Side-chain substitutions in a nanobody modelled against a Pseudomonas syringae protein

A lone arginine stands among the largely hydrophobic and acidic residues of one surface of the beta-1,3-glucan biosynthesis protein from Pseudomonas syringae. This surface, formed mainly by helix and strand residues, is the target of a 113-residue nanobody. All structures and outcomes here come from computational assessment of the interface, not from experiment.

Target sequence: MKEASAFCKSAMPGAIKEVYANQYWVPFAHDYGGNYLGVDLDPEQRGTSGQVINFGRDEDERFVLALSMEAFVEWLVCQLESGNALIRDEDDGGRSLNIREPESYNFLDSLPVLFASQRDLPGDPA

Starting binder sequence: QVQLQESGGGLVQPGGSLRLSCAASGTTFPLIVMGWYRQAPGKERELVASILLDLMTFYAESVEGRFTISRDNVKNTLYLQMNSLKPEDTAMYYCRDLMSRSWGQGTQVTVSS

Folding the sequences together gives this model.
Amino acid sequence: MKEASAFCKSAMPGAIKEVYANQYWVPFAHDYGGNYLGVDLDPEQRGTSGQVINFGRDEDERFVLALSMEAFVEWLVCQLESGNALIRDEDDGGRSLNIREPESYNFLDSLPVLFASQRDLPGDPA
Amino acid sequence: QVQLQESGGGLVQPGGSLRLSCAASGTTFPLIVMGWYRQAPGKERELVASILLDLMTFYAESVEGRFTISRDNVKNTLYLQMNSLKPEDTAMYYCRDLMSRSWGQGTQVTVSS
Repeated sequence: MKEASAFCKSAMPGAIKEVYANQYWVPFAHDYGGNYLGVDLDPEQRGTSGQVINFGRDEDERFVLALSMEAFVEWLVCQLESGNALIRDEDDGGRSLNIREPESYNFLDSLPVLFASQRDLPGDPA
Repeated sequence: QVQLQESGGGLVQPGGSLRLSCAASGTTFPLIVMGWYRQAPGKERELVASILLDLMTFYAESVEGRFTISRDNVKNTLYLQMNSLKPEDTAMYYCRDLMSRSWGQGTQVTVSS
């Protein structure tokens, strides 16, 4: 089925299966380097089906960004309204989503700061 | 201030297709986040699909693979292509500009067995 990976970990304990790839992760955005945001339809014991996560080649630590697609979209709107999320035009004619706080990095690079607190959640045994 | 007007709803048999349109007016700048919501009788209004400019699309699990959201920034028009329609898709469908929280009037989709 899905192969376990020693390098991939769920920042929220018990939420995301610690595998490199999973056919039930439905990507919707990427960085053109093999890294993605997607909907997780196969969570670990404490996760939620439909939760939004990061994954990919360089995404060793995976975060739960929202418990549903609707919640994630609402969160994005709040970031755009407050000015913490910015749309930047790229040299190749594309666009990117950047976060102002922390410093204006691309979205994927901001996740370990934006979602750091979930690392501190208890990983209670079932 | 943003005005949204949906069209394209109707009665269709299961397995059929419909394309909803939402014309936006009353603004001179691009709408950033738009979405389609639906409300079936006796249920809460739910997000069906949303789109961030031309960058990202989001879908409810119940419509994944069957519905496609898109937009035409020149016409300021949002679309929802609905394929493989099921009776469970019967609902009033609403267009929304999520930044201004504006709603359209809705267009009825009825999938009759």

Numbering is sequential along each chain and follows no antibody scheme. The arginine, target R95, initially meets L53, D54 and L55 of the binder's CDR2 loop, while CDR3 lies against target helix residues V77, L80 and E81. Each variant is built from and compared with the incumbent, the best design so far.

The first variant makes the CDR2 substitutions T57R and Y59N, where the original residues only graze target F28 and M69, respectively. This sequence is predicted to bind more loosely, and the starting design stays. It cannot be placed reliably on the target, so contacts offer no explanation.

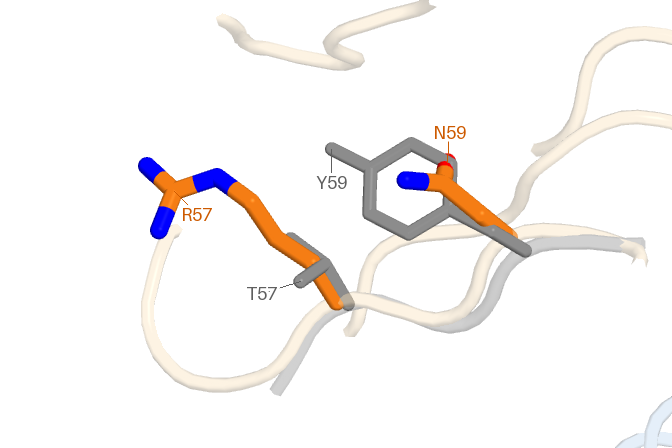
T57R and Y59N overlaid on the earlier pose, with old side chains gray and new ones orange; target residues, blue in other close-ups, are too distant to appear. Throughout, dashed lines are the polar contacts of just the one model drawn; the text counts only contacts that most of the models share.

S50L replaces a CDR2 serine that brushes target V73, and L98F a CDR3 leucine resting on target V77. The pair is predicted to be strongly favorable for binding and gives the new incumbent. L50 lies against target M69 and V73, F98 meets V73, and framework Y37 gains a hydrogen bond to target E70, although some other contacts lapse. Better hydrophobic coverage of the helix probably helps, but neither substitution can be credited alone.

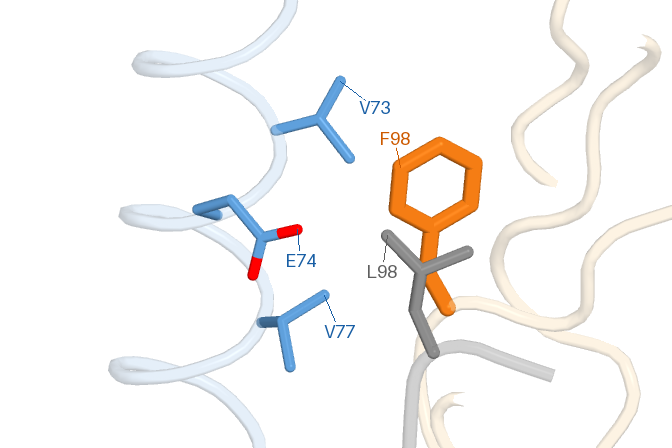
L98F with target V73, E74 and V77.

In CDR2, L53I alters a contact with target I87 and R95, and F58L one with target V39 and M69. With both in place, the binder is expected to bind much more loosely, so neither is kept. I53 retains only I87, L58 trades V39 for target F28, and binder L50 and M56 lose M69. Removing the ring may unsettle the neighboring packing.

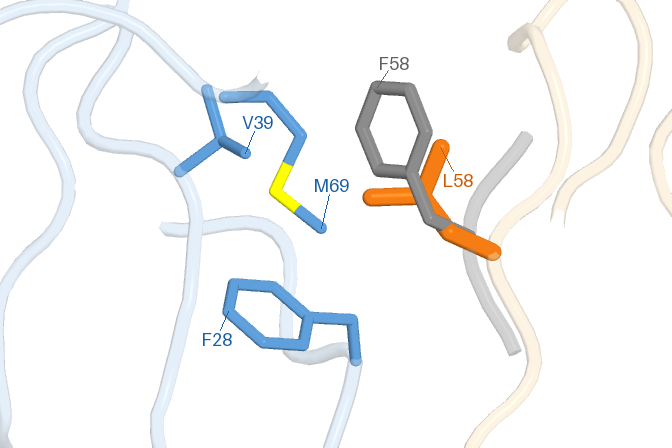
F58L with target F28, V39 and M69.

F58I and F98H replace the phenyl rings lying on target V39 and M69 and on target V73, respectively. The resulting sequence is modelled as binding far more loosely and is dropped. I58 touches target F28 and M69, H98 shifts to target V77, and binder Y37 loses its hydrogen bond. A branched aliphatic chain and a polar ring seem to fit this surface less well.

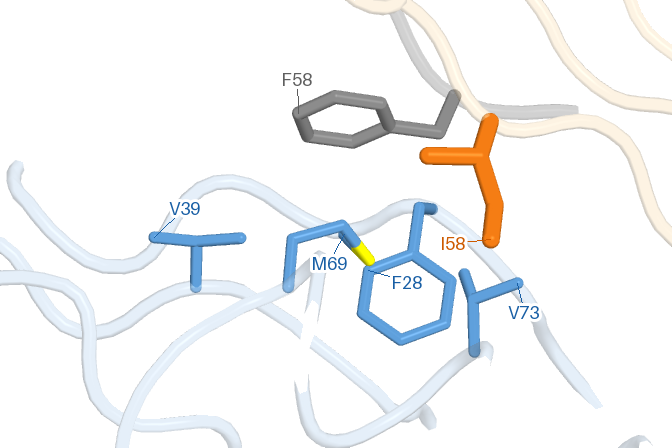
F58I with target F28, V39, M69 and V73.

The next variant combines I32T in CDR1 with L50E, L53I and L55W. On the target, I32 skims L80, L50 covers M69 and V73, L53 meets I87 and R95, and L55 meets R95 and S96. The combination is computed to be highly unfavorable and is discarded. No dependable pose emerges, though placing glutamate against a hydrophobic patch is one plausible cost.

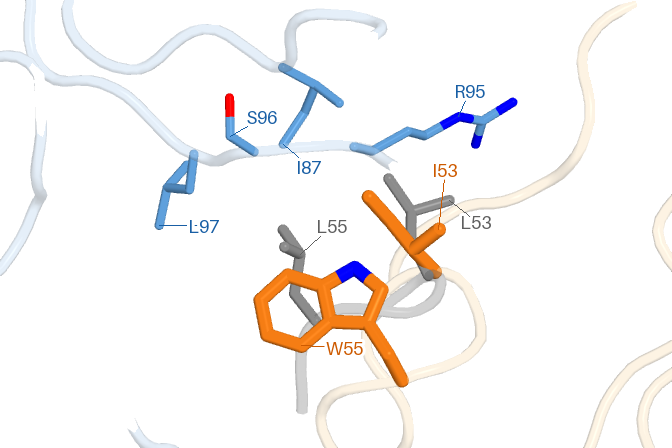
L55W and L53I overlaid on the earlier pose, with target I87, R95, S96 and L97.

D54T changes the CDR2 aspartate beside target R95, and R101S the CDR3 arginine that forms a salt bridge with target E81. Once both are made, predicted binding is much weaker, and the incumbent stands. T54 only grazes target G94 and R95, and S101 finds no lasting partner. Loss of complementary charge at either or both positions is the likely cause.

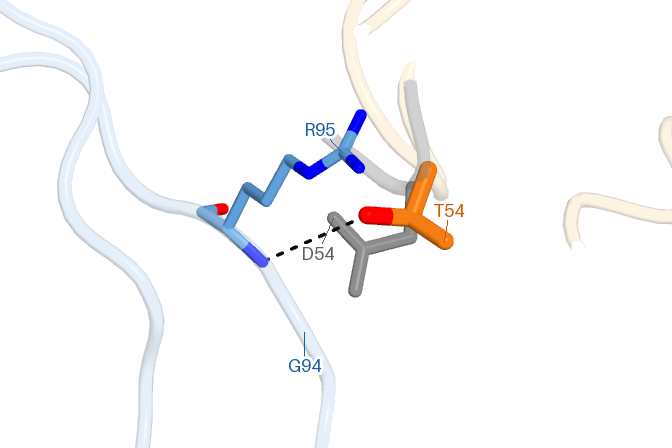
D54T with target G94 and R95.

L50P, L55F, R96N and R101I come together. L50 contacts target M69 and V73, L55 contacts target R95 and S96, and CDR3 residues R96 and R101 pair with target E74 and E81. This sequence is expected to bind far more loosely and is set aside. Its placement is uncertain, but proline may distort the backbone, and the arginines' charges may be missed.

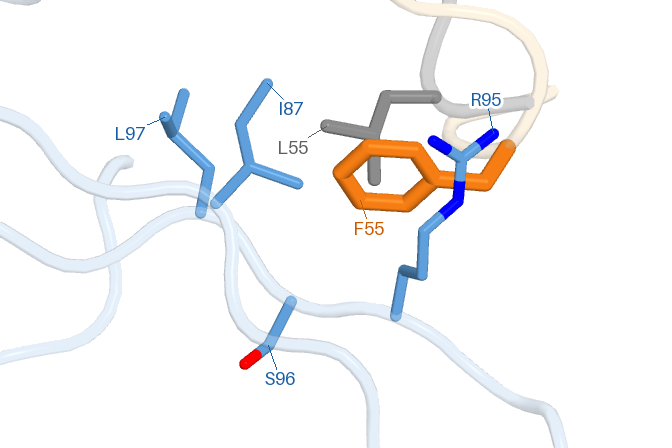
L55F with target I87, R95, S96 and L97.

M56F replaces a CDR2 methionine lying on target F28, M69 and F72, while R101K changes the partner of target E81. The pair is predicted to be roughly neutral and is not carried forward. F56 contacts target F28, A29 and M69, and K101 preserves the salt bridge, suggesting that either positive side chain serves.

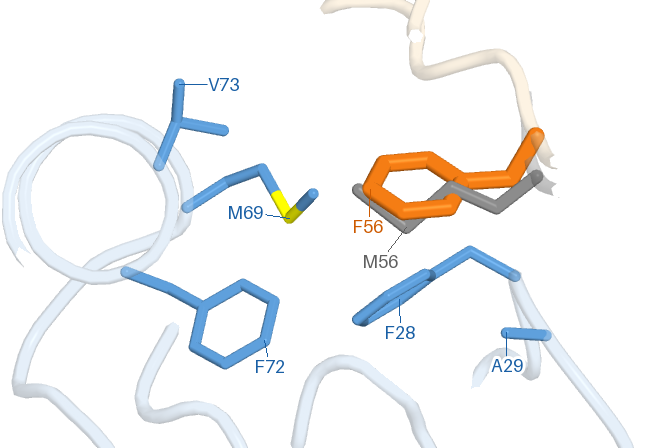
M56F with target F28, A29, M69, F72 and V73.

In CDR3, F98Y modifies the ring on target V73, and M99W the residue on target V77 and L80. With these substitutions, the binder is modelled as binding more loosely, so the incumbent remains. Y98 keeps V73, while W99 contacts target L80 and E81. The added hydroxyl or the bulky indole's departure from V77 could be responsible.

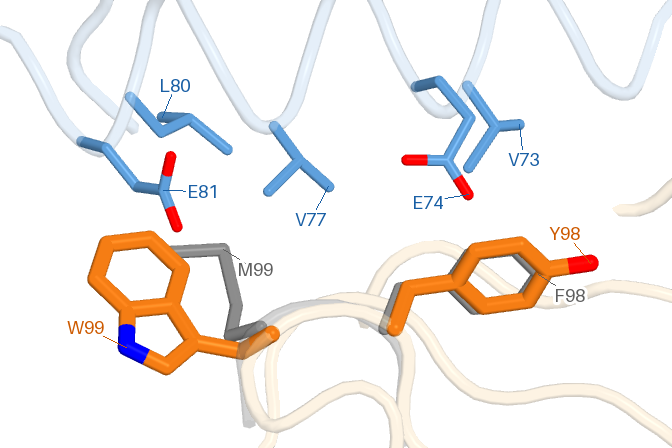
M99W and F98Y with target V73, E74, V77, L80 and E81.

M56F is next paired with F58W. M56 touches target F28, M69 and F72, and F58 touches target V39 and M69. The sequence containing both is predicted to bind more tightly and becomes the incumbent. F56 again meets target F28, A29 and M69, while W58 rests on M69. Since M56F made little difference alongside R101K, the larger ring at 58 may matter more, although its contacts do not show why.

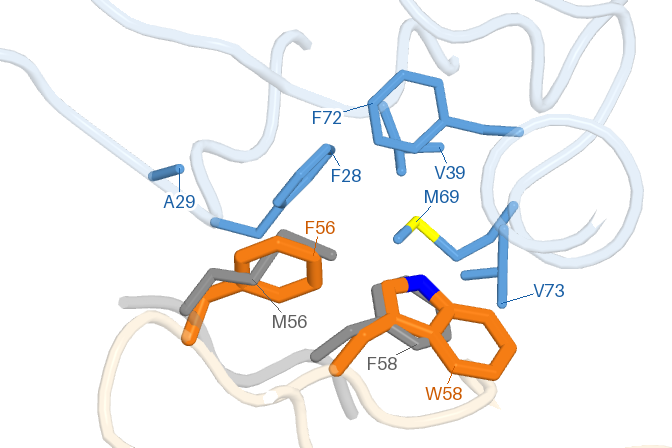
M56F and F58W with target F28, A29, V39, M69, F72 and V73.

L53F enlarges the residue on target I87 and R95, and F56W the one on target F28, A29 and M69. Together they are computed to be about neutral for binding, leaving the incumbent unchanged. F53 reaches target L76, L80, I87 and L97, with a backbone hydrogen bond to R95, and W56 meets target F28, A29, L37 and L97. Binder R96 loses its salt bridge to target E74, which may offset these additions.

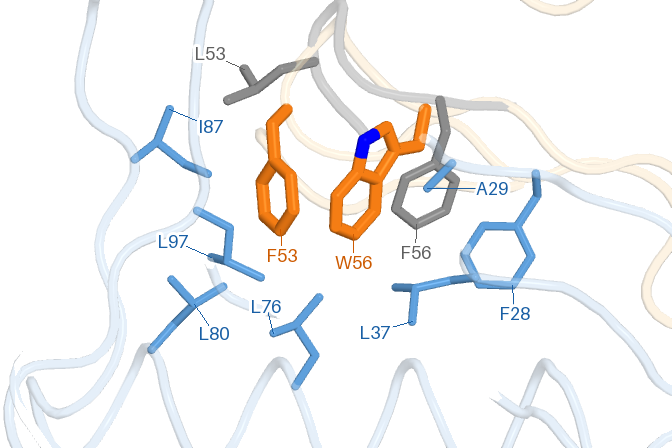
F56W and L53F with target F28, A29, L37, L76, L80, I87 and L97.

L55A shortens the leucine on target R95, and F56S removes the ring on target F28, A29 and M69. Once both are introduced, the binder is expected to hold the target much more loosely, and the variant is rejected. A55 has no stable contact, S56 merely brushes F28, and the salt bridge to target E74 disappears. The small side chains presumably leave nonpolar surface uncovered.

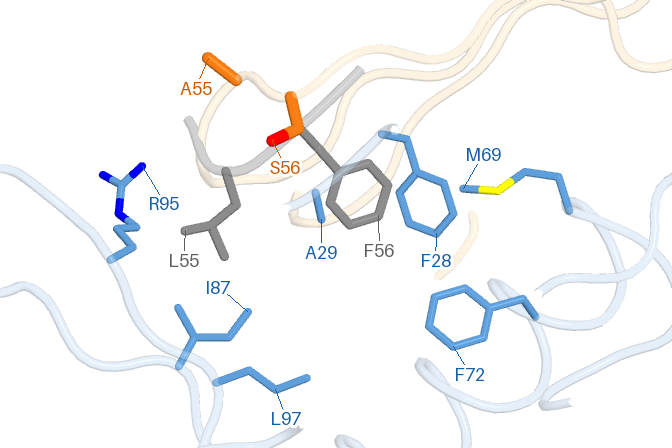
F56S and L55A with target residues including F28, A29, M69 and R95.

L52I changes a CDR2 residue in light contact with target L76, while F56L replaces the ring on target F28, A29 and M69. This sequence is predicted to bind more loosely and is not retained. I52 still scarcely reaches L76, and L56 keeps only F28, suggesting that leucine spans the patch less well than phenylalanine.

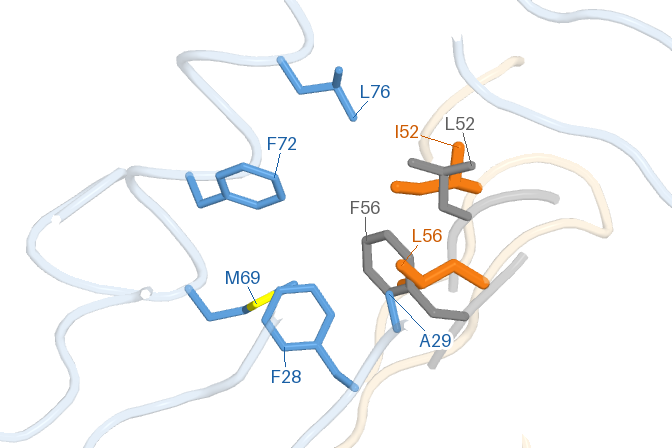
F56L and L52I with target F28, A29, M69, F72 and L76.

T57I alters a residue grazing target F28, and F98H the ring on target V73. The pair is modelled as unfavorable and is dropped. Both new residues keep those contacts, but binder L50 loses target M69 while binder L55 gains target S96. Histidine's polarity may suit the valine poorly, though the contacts leave this open.

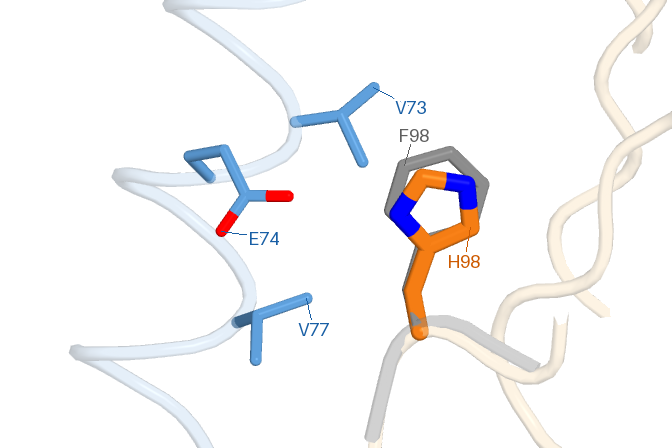
F98H with target V73, E74 and V77.

W58F accompanies F98H in the following variant, changing the residues on target M69 and V73, respectively. With both present, computed binding is weaker, and the incumbent holds. F58 contacts target V39 and M69 and H98 stays on V73, but binder Y37 no longer packs against target E70, and the salt bridge to target E74 is lost. Histidine is again suspect, although it has not been tested alone.

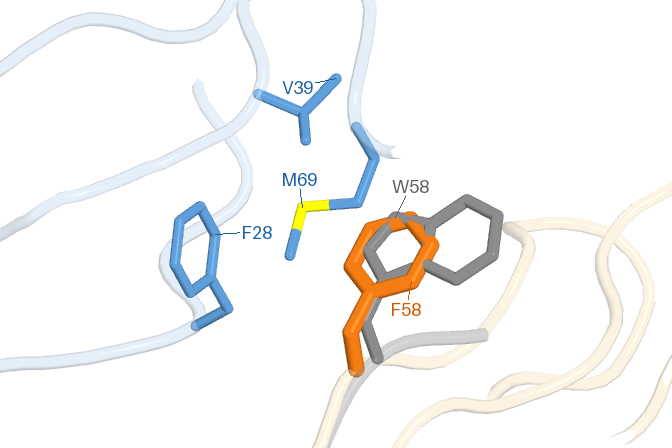
W58F with target F28, V39 and M69.

L52F, L53F, F56W and Y59L all fall in CDR2. On the target, L52 skims L76, L53 meets I87 and R95, and F56 covers F28, A29 and M69; binder Y59 has no regular partner. The sequence containing them is predicted to bind more tightly and takes over as incumbent. F52 lies on target L76 and L80, F53 on target L80 and I87, and W56 adds target V73, while L59 remains unengaged. Because L53F with F56W was about neutral, the fuller packing of F52 plausibly makes the difference, though Y59L may contribute.

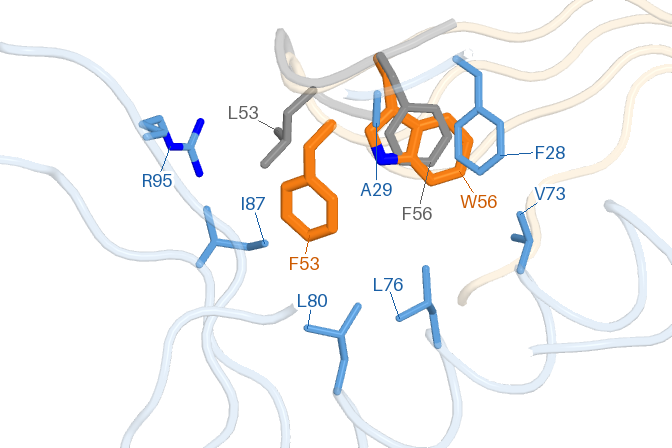
F56W and L53F with target F28, A29, V73, L76, L80, I87 and R95.

I32P changes a CDR1 residue now without a persistent target contact, and L50S restores serine where leucine covers target M69 and V73. With these changes, the binder is expected to bind more loosely, so neither is adopted. P32 stays unengaged, S50 only brushes the leucine's partners, and binder W56 loses V73. Reduced hydrophobic filling at position 50 is the likelier cause.

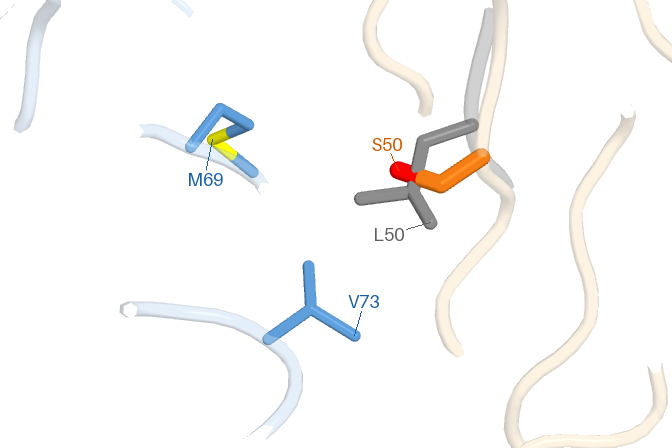
L50S with target M69 and V73.

I32P, at the same unengaged position, is also combined with D54E, which lengthens the aspartate salt-bridged to target R95. The pair is predicted to be essentially neutral, and the incumbent stays. E54 keeps both the packing and the salt bridge, while P32 gains no partner. Either acid appears adequate, and the apparent tolerance of proline points further to L50S in the preceding variant.

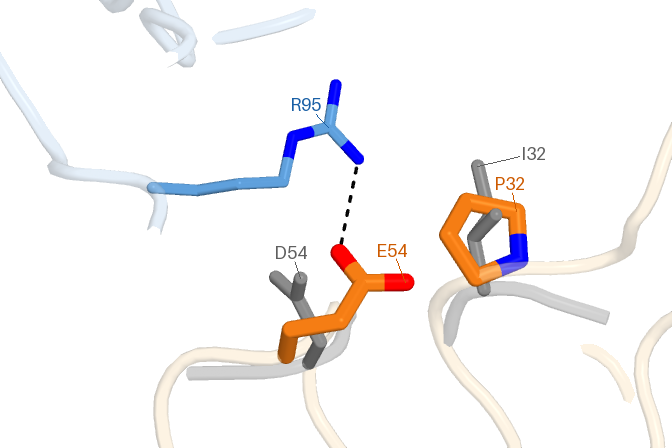
D54E and I32P with target R95.

The best design overall carries S50L, L52F, L53F, M56W, F58W, Y59L and L98F. Its interface is modelled with confidence, and it is predicted to bind far more tightly than the starting design.

Final binder sequence: QVQLQESGGGLVQPGGSLRLSCAASGTTFPLIVMGWYRQAPGKERELVALIFFDLWTWLAESVEGRFTISRDNVKNTLYLQMNSLKPEDTAMYYCRDFMSRSWGQGTQVTVSS

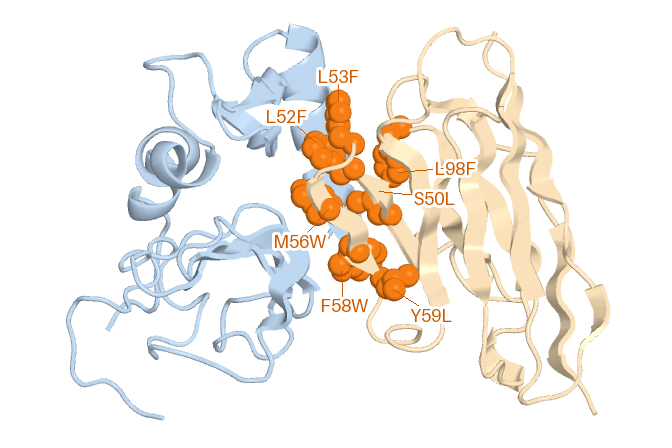
The final complex, with the target pale blue, the binder pale orange and side chains that differ from the start as orange spheres.

The predictions favor a broad hydrophobic face built mainly from CDR2. Leucine at binder position 50 and phenylalanine at 98 converge on target V73. Large aromatics at 56 and 58 cover target F28, A29, V39 and M69, phenylalanines at 52 and 53 cover target L76, L80 and I87, and L55 and M99 rest on target R95 and V77. Around this core, they favor an acid at 54 for target R95, positive side chains at 96 and 101 for target E74 and E81, and the framework Y37 hydrogen bond to target E70.

Since substitutions were made in groups, the preferences of single positions remain inferences. On that basis, the predictions argue against small or polar residues at 50 and 56, leucine at 56, aliphatic replacements at 58, polar rings at 98, and removing the charges that face the target's arginine and glutamates.